# Substitutions in a nanobody against BLOC-1-related complex subunit 7

The target was BLOC-1-related complex subunit 7: MNMQTNRTNETIKKKVESFLGSIDNLTNHLNGDIFNFKNALKDCVQDIPNILEFSFNTGHLLERKKNIAIAKESLEQCKTYLSMLKSMRIVSTNDLITQVEEINRLLESNQS

The starting nanobody, numbered sequentially along its chain: EVQLVESGGGLVQAGGSLRLSCVASGITISGVLMAWYRQPPGNERDWVATILNNTTVEADSVKGRFTVSRDNAKNTLYLQMNSLEPEDTATYYCWDDESDIWGQGTLVTVSS

Modelled complex:
């Protein structure tokens, strides 16, 4: 693991931490129709930090790729829920959707 | 040219059922986030249900009674409305996120 890979991994961790904080803030204000999304959003993002931590510290390339793919799948599912919230027209999630897309791009470049 | 055409509205007694259709042209709806809204007489347009891929979500006021679905081969979005109540009286609109357009609406009137 070289200095550039360490910097990329730390950048991803920081963006995931910021994203989870933003999800936490969003879900703490959900009521009524939006409340049913609260658990779904938390469930799809809650394991991402641990999955990525394991992936970044494993010496096995196949294990790393598998766990990165699992994290990307969870982020895509979260993006689905954020898009559905956008359609309800009572909260803006475009910034959060953009954050998911950025994290996925960084994970894609970290795979090969 | 993208067009969305709603149909299937009408007069129905409380407790009855209706199936609304939204036929799309100029766009392939597979993989597109789509939603149903309704505008009760003299009121603002309210969100009813959203579908993206195989994931659906419905407003609490209609959950368990309304089901959104799509038939990609017919390029058609559906809203199955069961156990209708007078409060469901509204003009129903379909919407797609890709073109951000609305249909003309179909009127549903639920009598007591």
């Amino acid at each position: 693991m070289n200095m550039q890979t360490n910097r990329t991994n730390e950048t991803i961790k920081k963006k995931v931490e910021s994203f989870l904080g933003s999800i936490d803030n969003l879900t703490n204000h959900l009521n009524g129709d939006i409340f049913n999304f609260k658990n779904a959003l938390k469930d799809c993002v809650q394991d991402i930090p641990n999955i990525l931590e394991f992936s970044f510290n494993t010496g096995h390339l196949l294990e790393r790729k598998k766990n990165i793919a699992i994290a990307k799948e969870s982020l895509e599912q979260c993006k689905t829920y954020l898009s559905m919230l956008k359609s309800m027209r009572i909260v803006s999630t475009n910034d959060l959707i953009t954050q998911v897309e950025e994290i996925n791009r960084l994970l894609e470049s970290n795979q090969s | 040219e993208v067009q969305l055409v709603e149909s299937g509205g009408g007069l129905v007694q409380a407790g009855g059922s209706l199936r609304l259709s939204c036929v799309a042209s100029g766009i392939t709806i597979s993989g597109v986030l789509m939603a149903w809204y309704r505008q009760p007489p003299g009121n603002e347009r309210d969100w009813v249900a959203t579908i993206l891929n195989n994931t659906t979500v419905e407003a609490d006021s209609v959950k368990g009674r309304f089901t959104v679905s799509r038939d990609n081969a017919k390029n058609t979005l559906y809203l199955q409305m069961n156990s209708l109540e007078p409060e469901d009286t509204a003009t129903y609109y379909c919407w797609d996120d890709e073109s951000d357009i609305w249909g003309q609406g179909t009127l549903v009137t639920v009598s007591s």

Nothing was assayed; all structures and effects on binding were computed predictions.

## Mutant 1

Changing binder leucine 52 to arginine and aspartate 100 to glutamate was predicted to weaken binding relative to the start. Leu52, in CDR2, had rested against target Thr80, while Asp100, in CDR3, only grazed target Arg89. The mutant had no reliable pose, so contacts could not explain the loss.

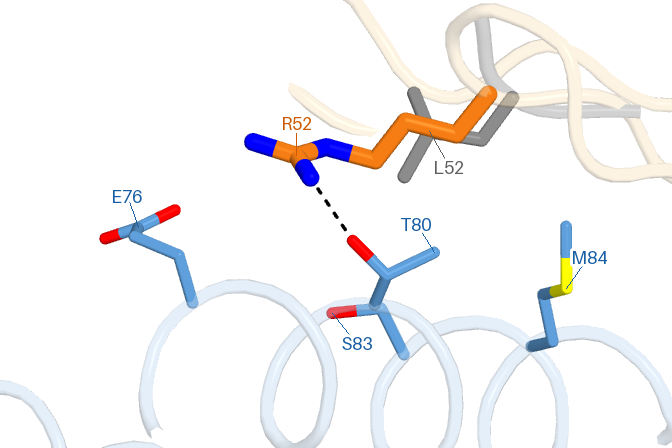
Binder leucine 52 to arginine near target Thr80 and Met84, with the old side chain gray, the new one orange and target residues blue. The close-ups each come from a single predicted structure, whose polar contacts are dashed; some don't hold up in repeat predictions, and the text doesn't count them.

## Mutant 2

Threonine 56 to isoleucine and valine 57 to methionine, in the binder's CDR2, sent predicted binding far above the start. Position 56 still only brushed target Met84. Met57 kept valine's contacts with target Phe37 and Met84 and added Asn36 and Tyr81, suggesting that a longer, flexible side chain filled this largely hydrophobic patch better. Binder Thr55 also gained a hydrogen bond to target Gln77. Both substitutions were kept.

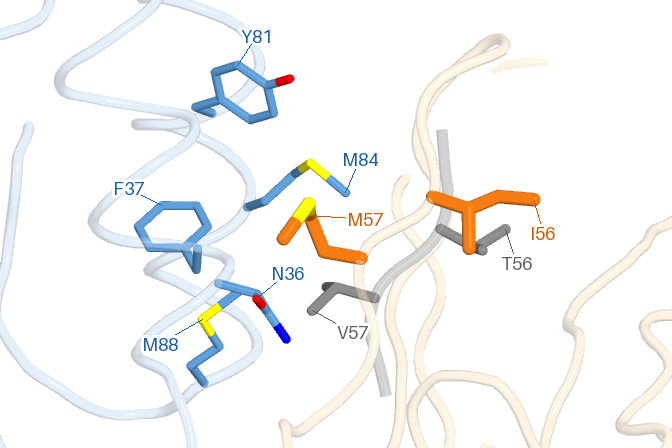
Binder valine 57 to methionine and threonine 56 to isoleucine, with target Asn36, Phe37, Tyr81 and Met84.

## Mutant 3

With binder threonine 50 to tryptophan and methionine 57 to threonine, modelled binding deteriorated sharply against the best design so far. Thr50 had touched target Met84 and hydrogen-bonded to Ser87. No dependable pose emerged; crowding at 50 and lost nonpolar packing at 57 were both plausible causes.

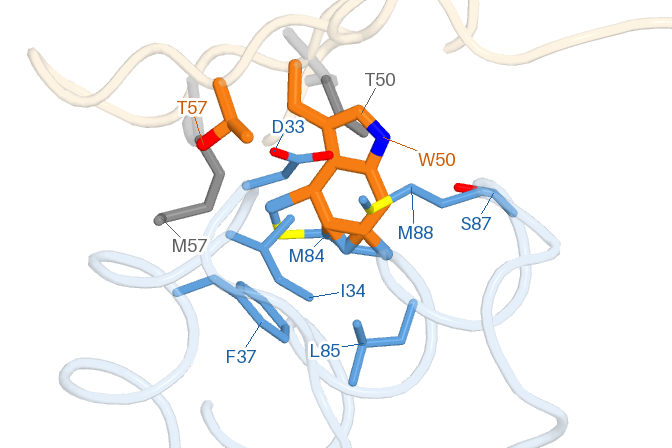
Binder threonine 50 to tryptophan and methionine 57 to threonine, with target Phe37, Met84 and Ser87.

## Mutant 4

With leucine 33 to isoleucine and alanine 59 to tyrosine, the binder was expected to bind much as before. Ile33, in CDR1, touched target Ser83 as well as Met84, and Tyr59 reached beyond target Asp33 to Ile34 and Met88. Binder Thr55 lost its hydrogen bond, perhaps offsetting these gains. Neither substitution was kept.

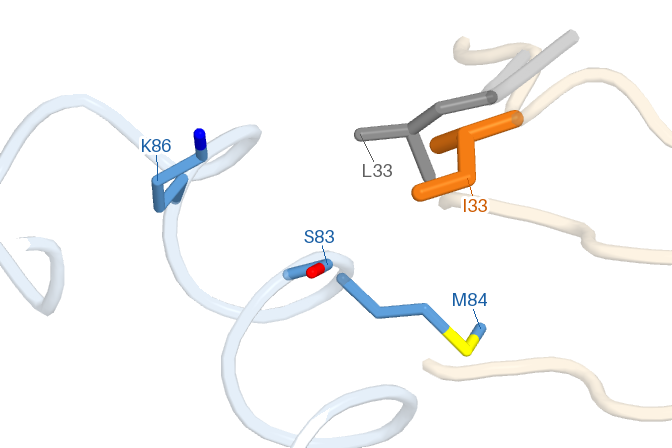
Binder leucine 33 to isoleucine, with target Ser83, Met84 and Lys86.

## Mutant 5

Incorporating isoleucine 56 to threonine and methionine 57 to isoleucine left the binder's predicted affinity about level, and the pair was not adopted. Ile57 held target Phe37 and Met84 without reaching Asn36 or Tyr81. Since this mutant differed from the start only at 57, a hydrophobe larger than valine there apparently sufficed without Ile56.

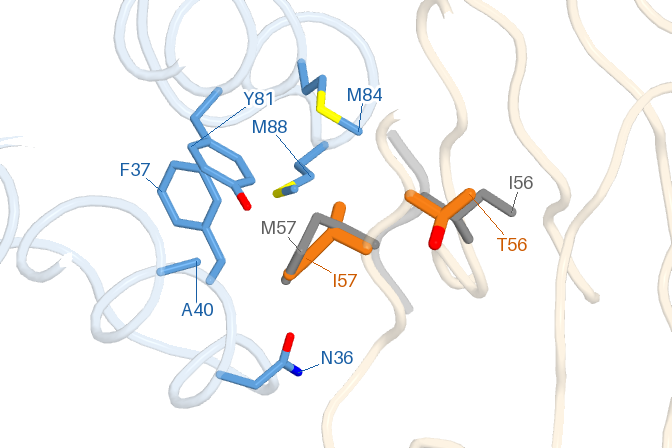
Binder methionine 57 to isoleucine and isoleucine 56 to threonine, with target Phe37, Tyr81 and Met84.

## Mutant 6

The binder carrying leucine 33 to valine and methionine 57 to valine was predicted to bind far less tightly than the best design so far. Val33 still met target Met84, but Val57 lost Asn36, Tyr81 and Met84 on the target, lying against Phe37 and Met88. Shortening both side chains probably left the interface underpacked.

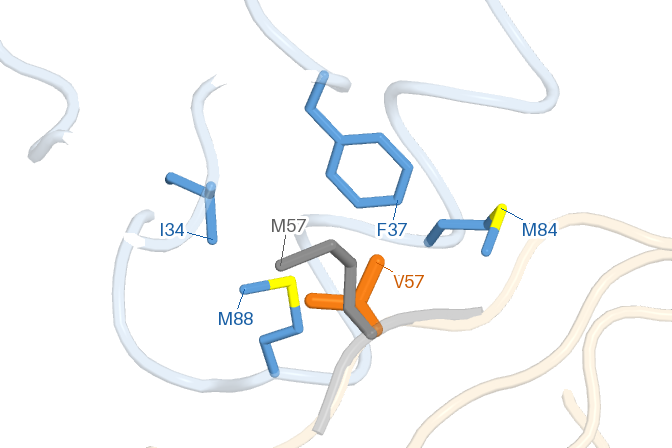
Binder methionine 57 to valine near target Phe37, Met84 and Met88, with the old binder superposed on the new pose.

## Mutant 7

Threonine 50 to valine and isoleucine 51 to proline on the binder drove computed binding steeply down, leaving no trustworthy pose. Valine lacked the hydroxyl that had bonded to target Ser87. Ile51 had hardly touched target Met84, so any harm from proline may have come through distorting the CDR2 backbone.

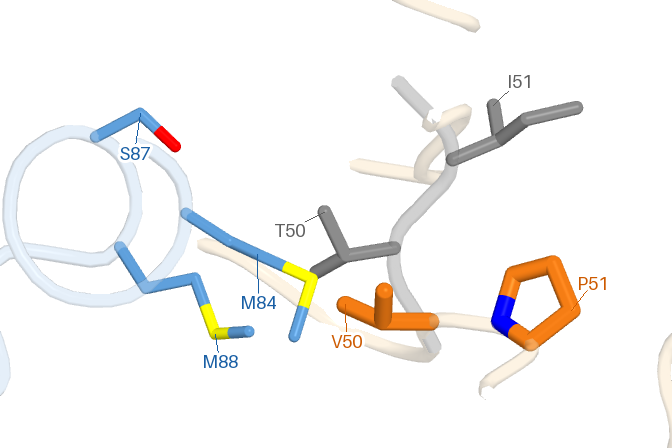
Binder threonine 50 to valine and isoleucine 51 to proline, with target Met84, Ser87 and Met88.

## Mutant 8

On changing binder threonine 55 to proline and isoleucine 56 to threonine, predicted binding fell below the best design so far. Pro55 stayed against target Thr80 and Met84 but lost Tyr81 and the hydrogen bond to Gln77. Binder Thr56 had been tolerated in mutant 5, making proline the likelier cause.

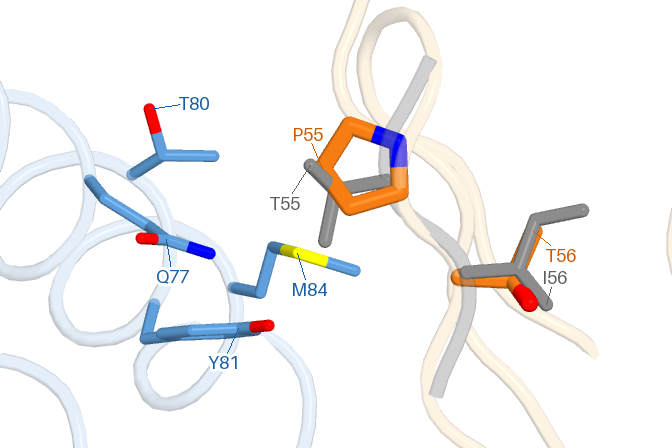
Binder threonine 55 to proline and isoleucine 56 to threonine, with target Gln77, Thr80, Tyr81 and Met84.

## Mutant 9

With threonine 55 to valine and methionine 57 to asparagine, the binder was expected to bind far less avidly. Its placement was uncertain, but valine could not hydrogen-bond to target Gln77, and a polar amide presumably suited target Phe37 and Met84 poorly.

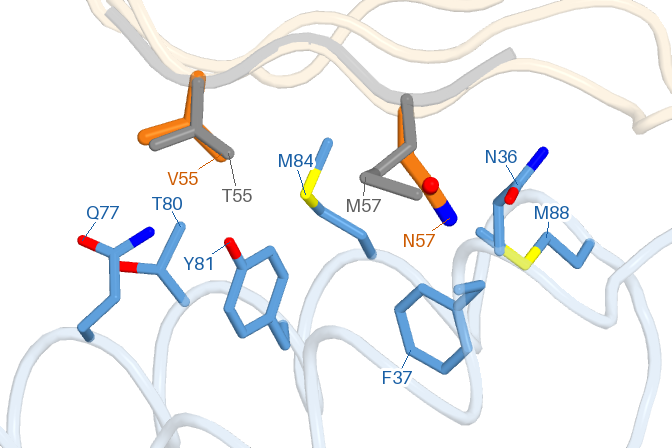
Binder methionine 57 to asparagine and threonine 55 to valine, superposed on the earlier pose near target Phe37, Gln77 and Met84.

## Mutant 10

Introducing threonine 50 to serine and aspartate 100 to serine scarcely altered the binder's computed affinity. Ser50 gave up packing against target Met84 and Ser87 but kept the hydrogen bond to Ser87, suggesting that threonine's methyl group mattered little. Ser100 made no lasting contact. Neither was carried forward.

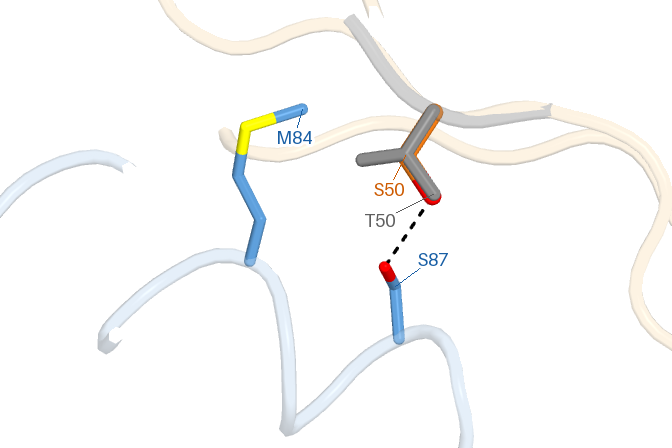
Binder threonine 50 to serine, with target Met84 and Ser87.

## Mutant 11

The binder with glutamate 58 to aspartate and aspartate 100 to arginine was predicted to bind more tightly than the best design so far, and both were kept. Their own contacts did not explain this: position 58 stayed clear of the target, and Arg100 brought a like charge near target Arg89. Elsewhere, binder Leu33 and Trp47 gained packing against target Ser87 and Phe37, respectively, while binder Tyr37 and Thr50 lost their hydrogen bonds to Ser87.

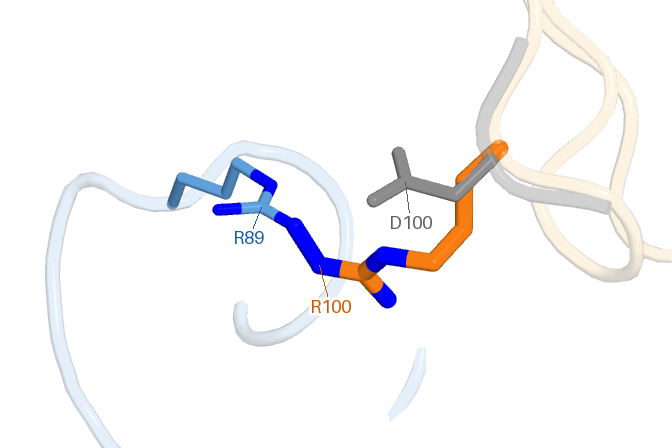
Binder aspartate 100 to arginine, with target Arg89.

## Mutant 12

Asparagine 53 to glycine and threonine 55 to alanine on the binder took predicted binding far below the best design so far. Ala55 lost the hydrogen bond to target Gln77 and merely skimmed Thr80 and Met84, while binder Met57 came off target Ala40 and Met84. Position 53 had no stable contact either way, though glycine may have loosened the loop.

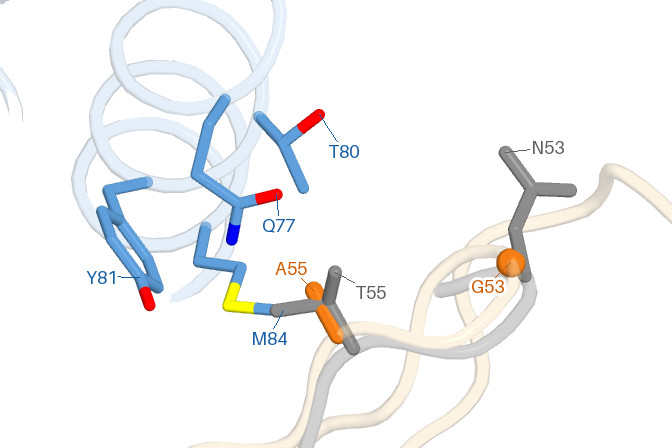
Binder threonine 55 to alanine and asparagine 53 to glycine, with target Gln77, Thr80, Tyr81 and Met84.

## Mutant 13

With binder threonine 28 to asparagine and threonine 55 to alanine, modelled binding deteriorated against the best design so far. Position 28, in CDR1, lay off the interface. Ala55 again gave up the bond to target Gln77 and the surrounding packing, which pointed to alanine as a liability in both mutants.

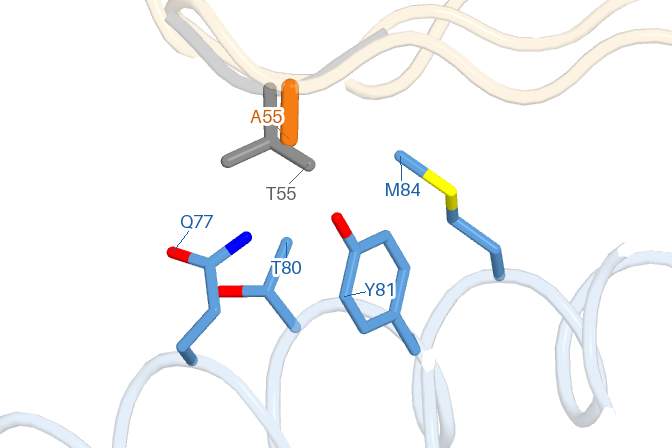
Binder threonine 55 to alanine, with target Gln77, Thr80, Tyr81 and Met84.

## Mutant 14

With alanine 59 to arginine and tryptophan 95 to leucine, the binder was expected to bind more avidly, and both were kept. Arg59 added a salt bridge to target Asp33, which alanine had simply touched. Leu95 lost tryptophan's glancing contact with target Ser87, while binder Asp97 and Arg100 gained hydrogen bonds to that serine. Charge pairing, a resettled CDR3, or both could have helped.

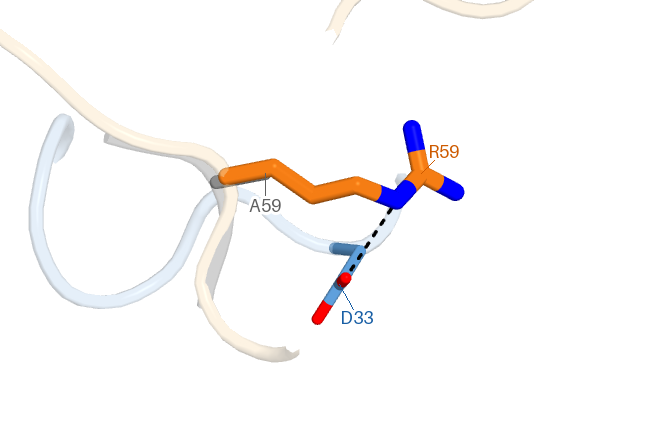
Binder alanine 59 to arginine, with target Asp33.

## Mutant 15

Incorporating arginine 59 to threonine and aspartate 97 to tyrosine reduced the binder's predicted affinity. Thr59 traded the salt bridge for a hydrogen bond to the backbone of target Asp33, and binder Asp60 lost hold of that residue. Tyr97 lay against target Ser87 and Met88 without aspartate's hydrogen bond. The new contacts apparently did not repay the lost polar ones.

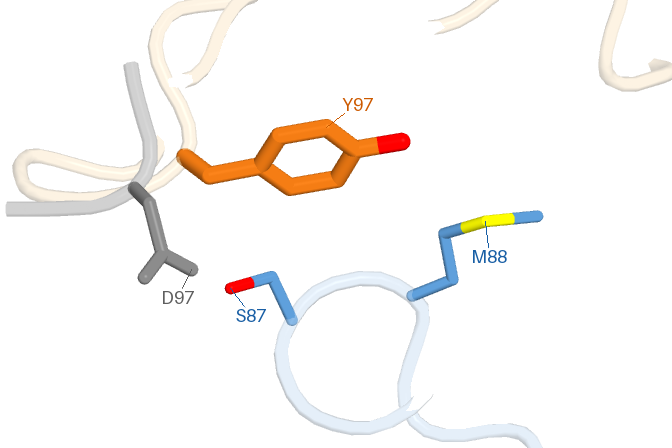
Binder aspartate 97 to tyrosine, with target Ser87 and Met88.

## Mutant 16

The binder carrying threonine 55 to proline and arginine 100 to aspartate was predicted to bind far less tightly than the best design so far. It could not be placed reliably, but the side chains that had hydrogen-bonded to target Gln77 and the Ser87 backbone were both gone.

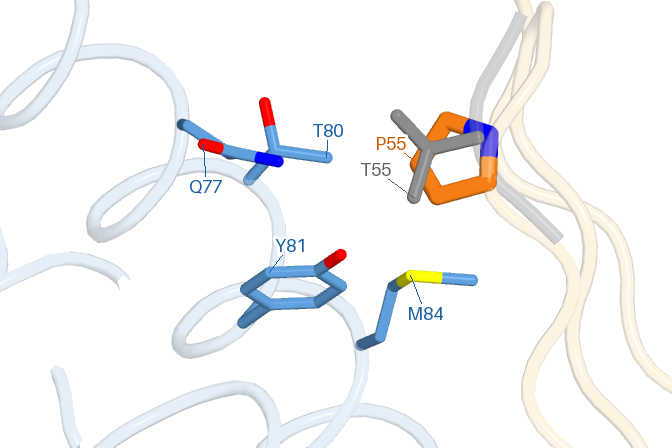
Binder threonine 55 to proline, with target Gln77, Thr80, Tyr81 and Met84.

## Mutant 17

Threonine 55 to proline and arginine 59 to alanine on the binder sent computed binding sharply down. No convincing pose remained, possibly because the links to target Gln77 and Asp33 were removed together.

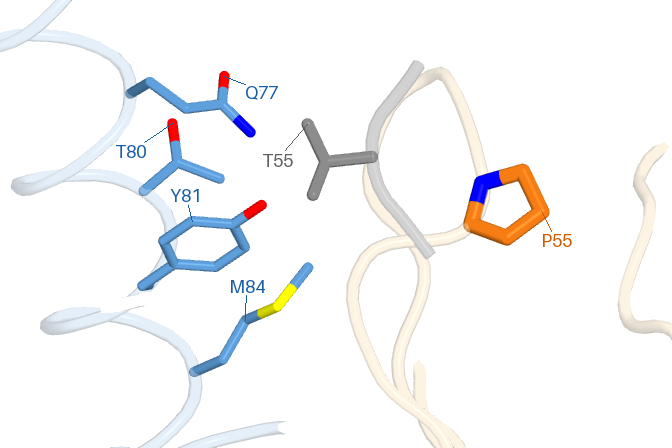
Binder threonine 55 to proline, superposed on the earlier pose near target Gln77, Thr80, Tyr81 and Met84.

## What this target wanted from a binder

Mutant 14 was the best overall, predicted to bind far better than the start, and combined the substitutions of mutants 2, 11 and 14: EVQLVESGGGLVQAGGSLRLSCVASGITISGVLMAWYRQPPGNERDWVATILNNTIMDRDSVKGRFTVSRDNAKNTLYLQMNSLEPEDTATYYCLDDESRIWGQGTLVTVSS

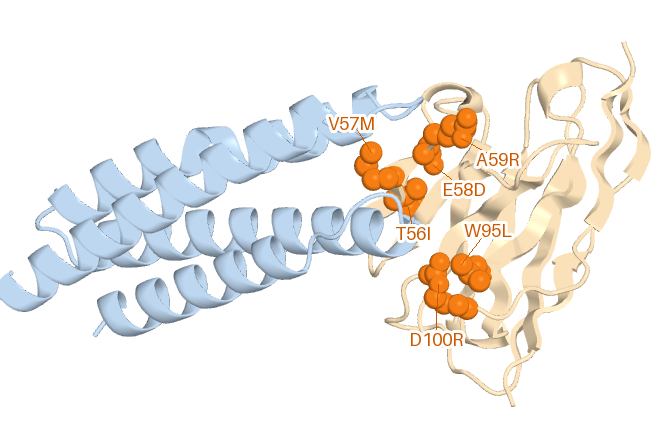
The final complex, with the target pale blue, the binder pale orange and side chains differing from the start as orange spheres.

The predictions favored hydrophobic cover around target Phe37, Tyr81 and Met84, with methionine or isoleucine at binder position 57, supported by binder Leu33, Trp47 and Leu52 and a small threonine or serine at 50. They also favored binder Thr55, which combined packing with a hydrogen bond to target Gln77; every mutant replacing it fared worse, though each carried a second substitution.

On the polar flanks, the preferred design set binder Arg59 against target Asp33, binder Asp60 along target residues 33 to 36, and binder Asp97 and Arg100 at target Ser87. With the caveat that substitutions came in pairs, the predictions argued against short or polar side chains at 57, tryptophan at 50, arginine at 52, proline at 51 or 55, and giving up the salt bridge at 59.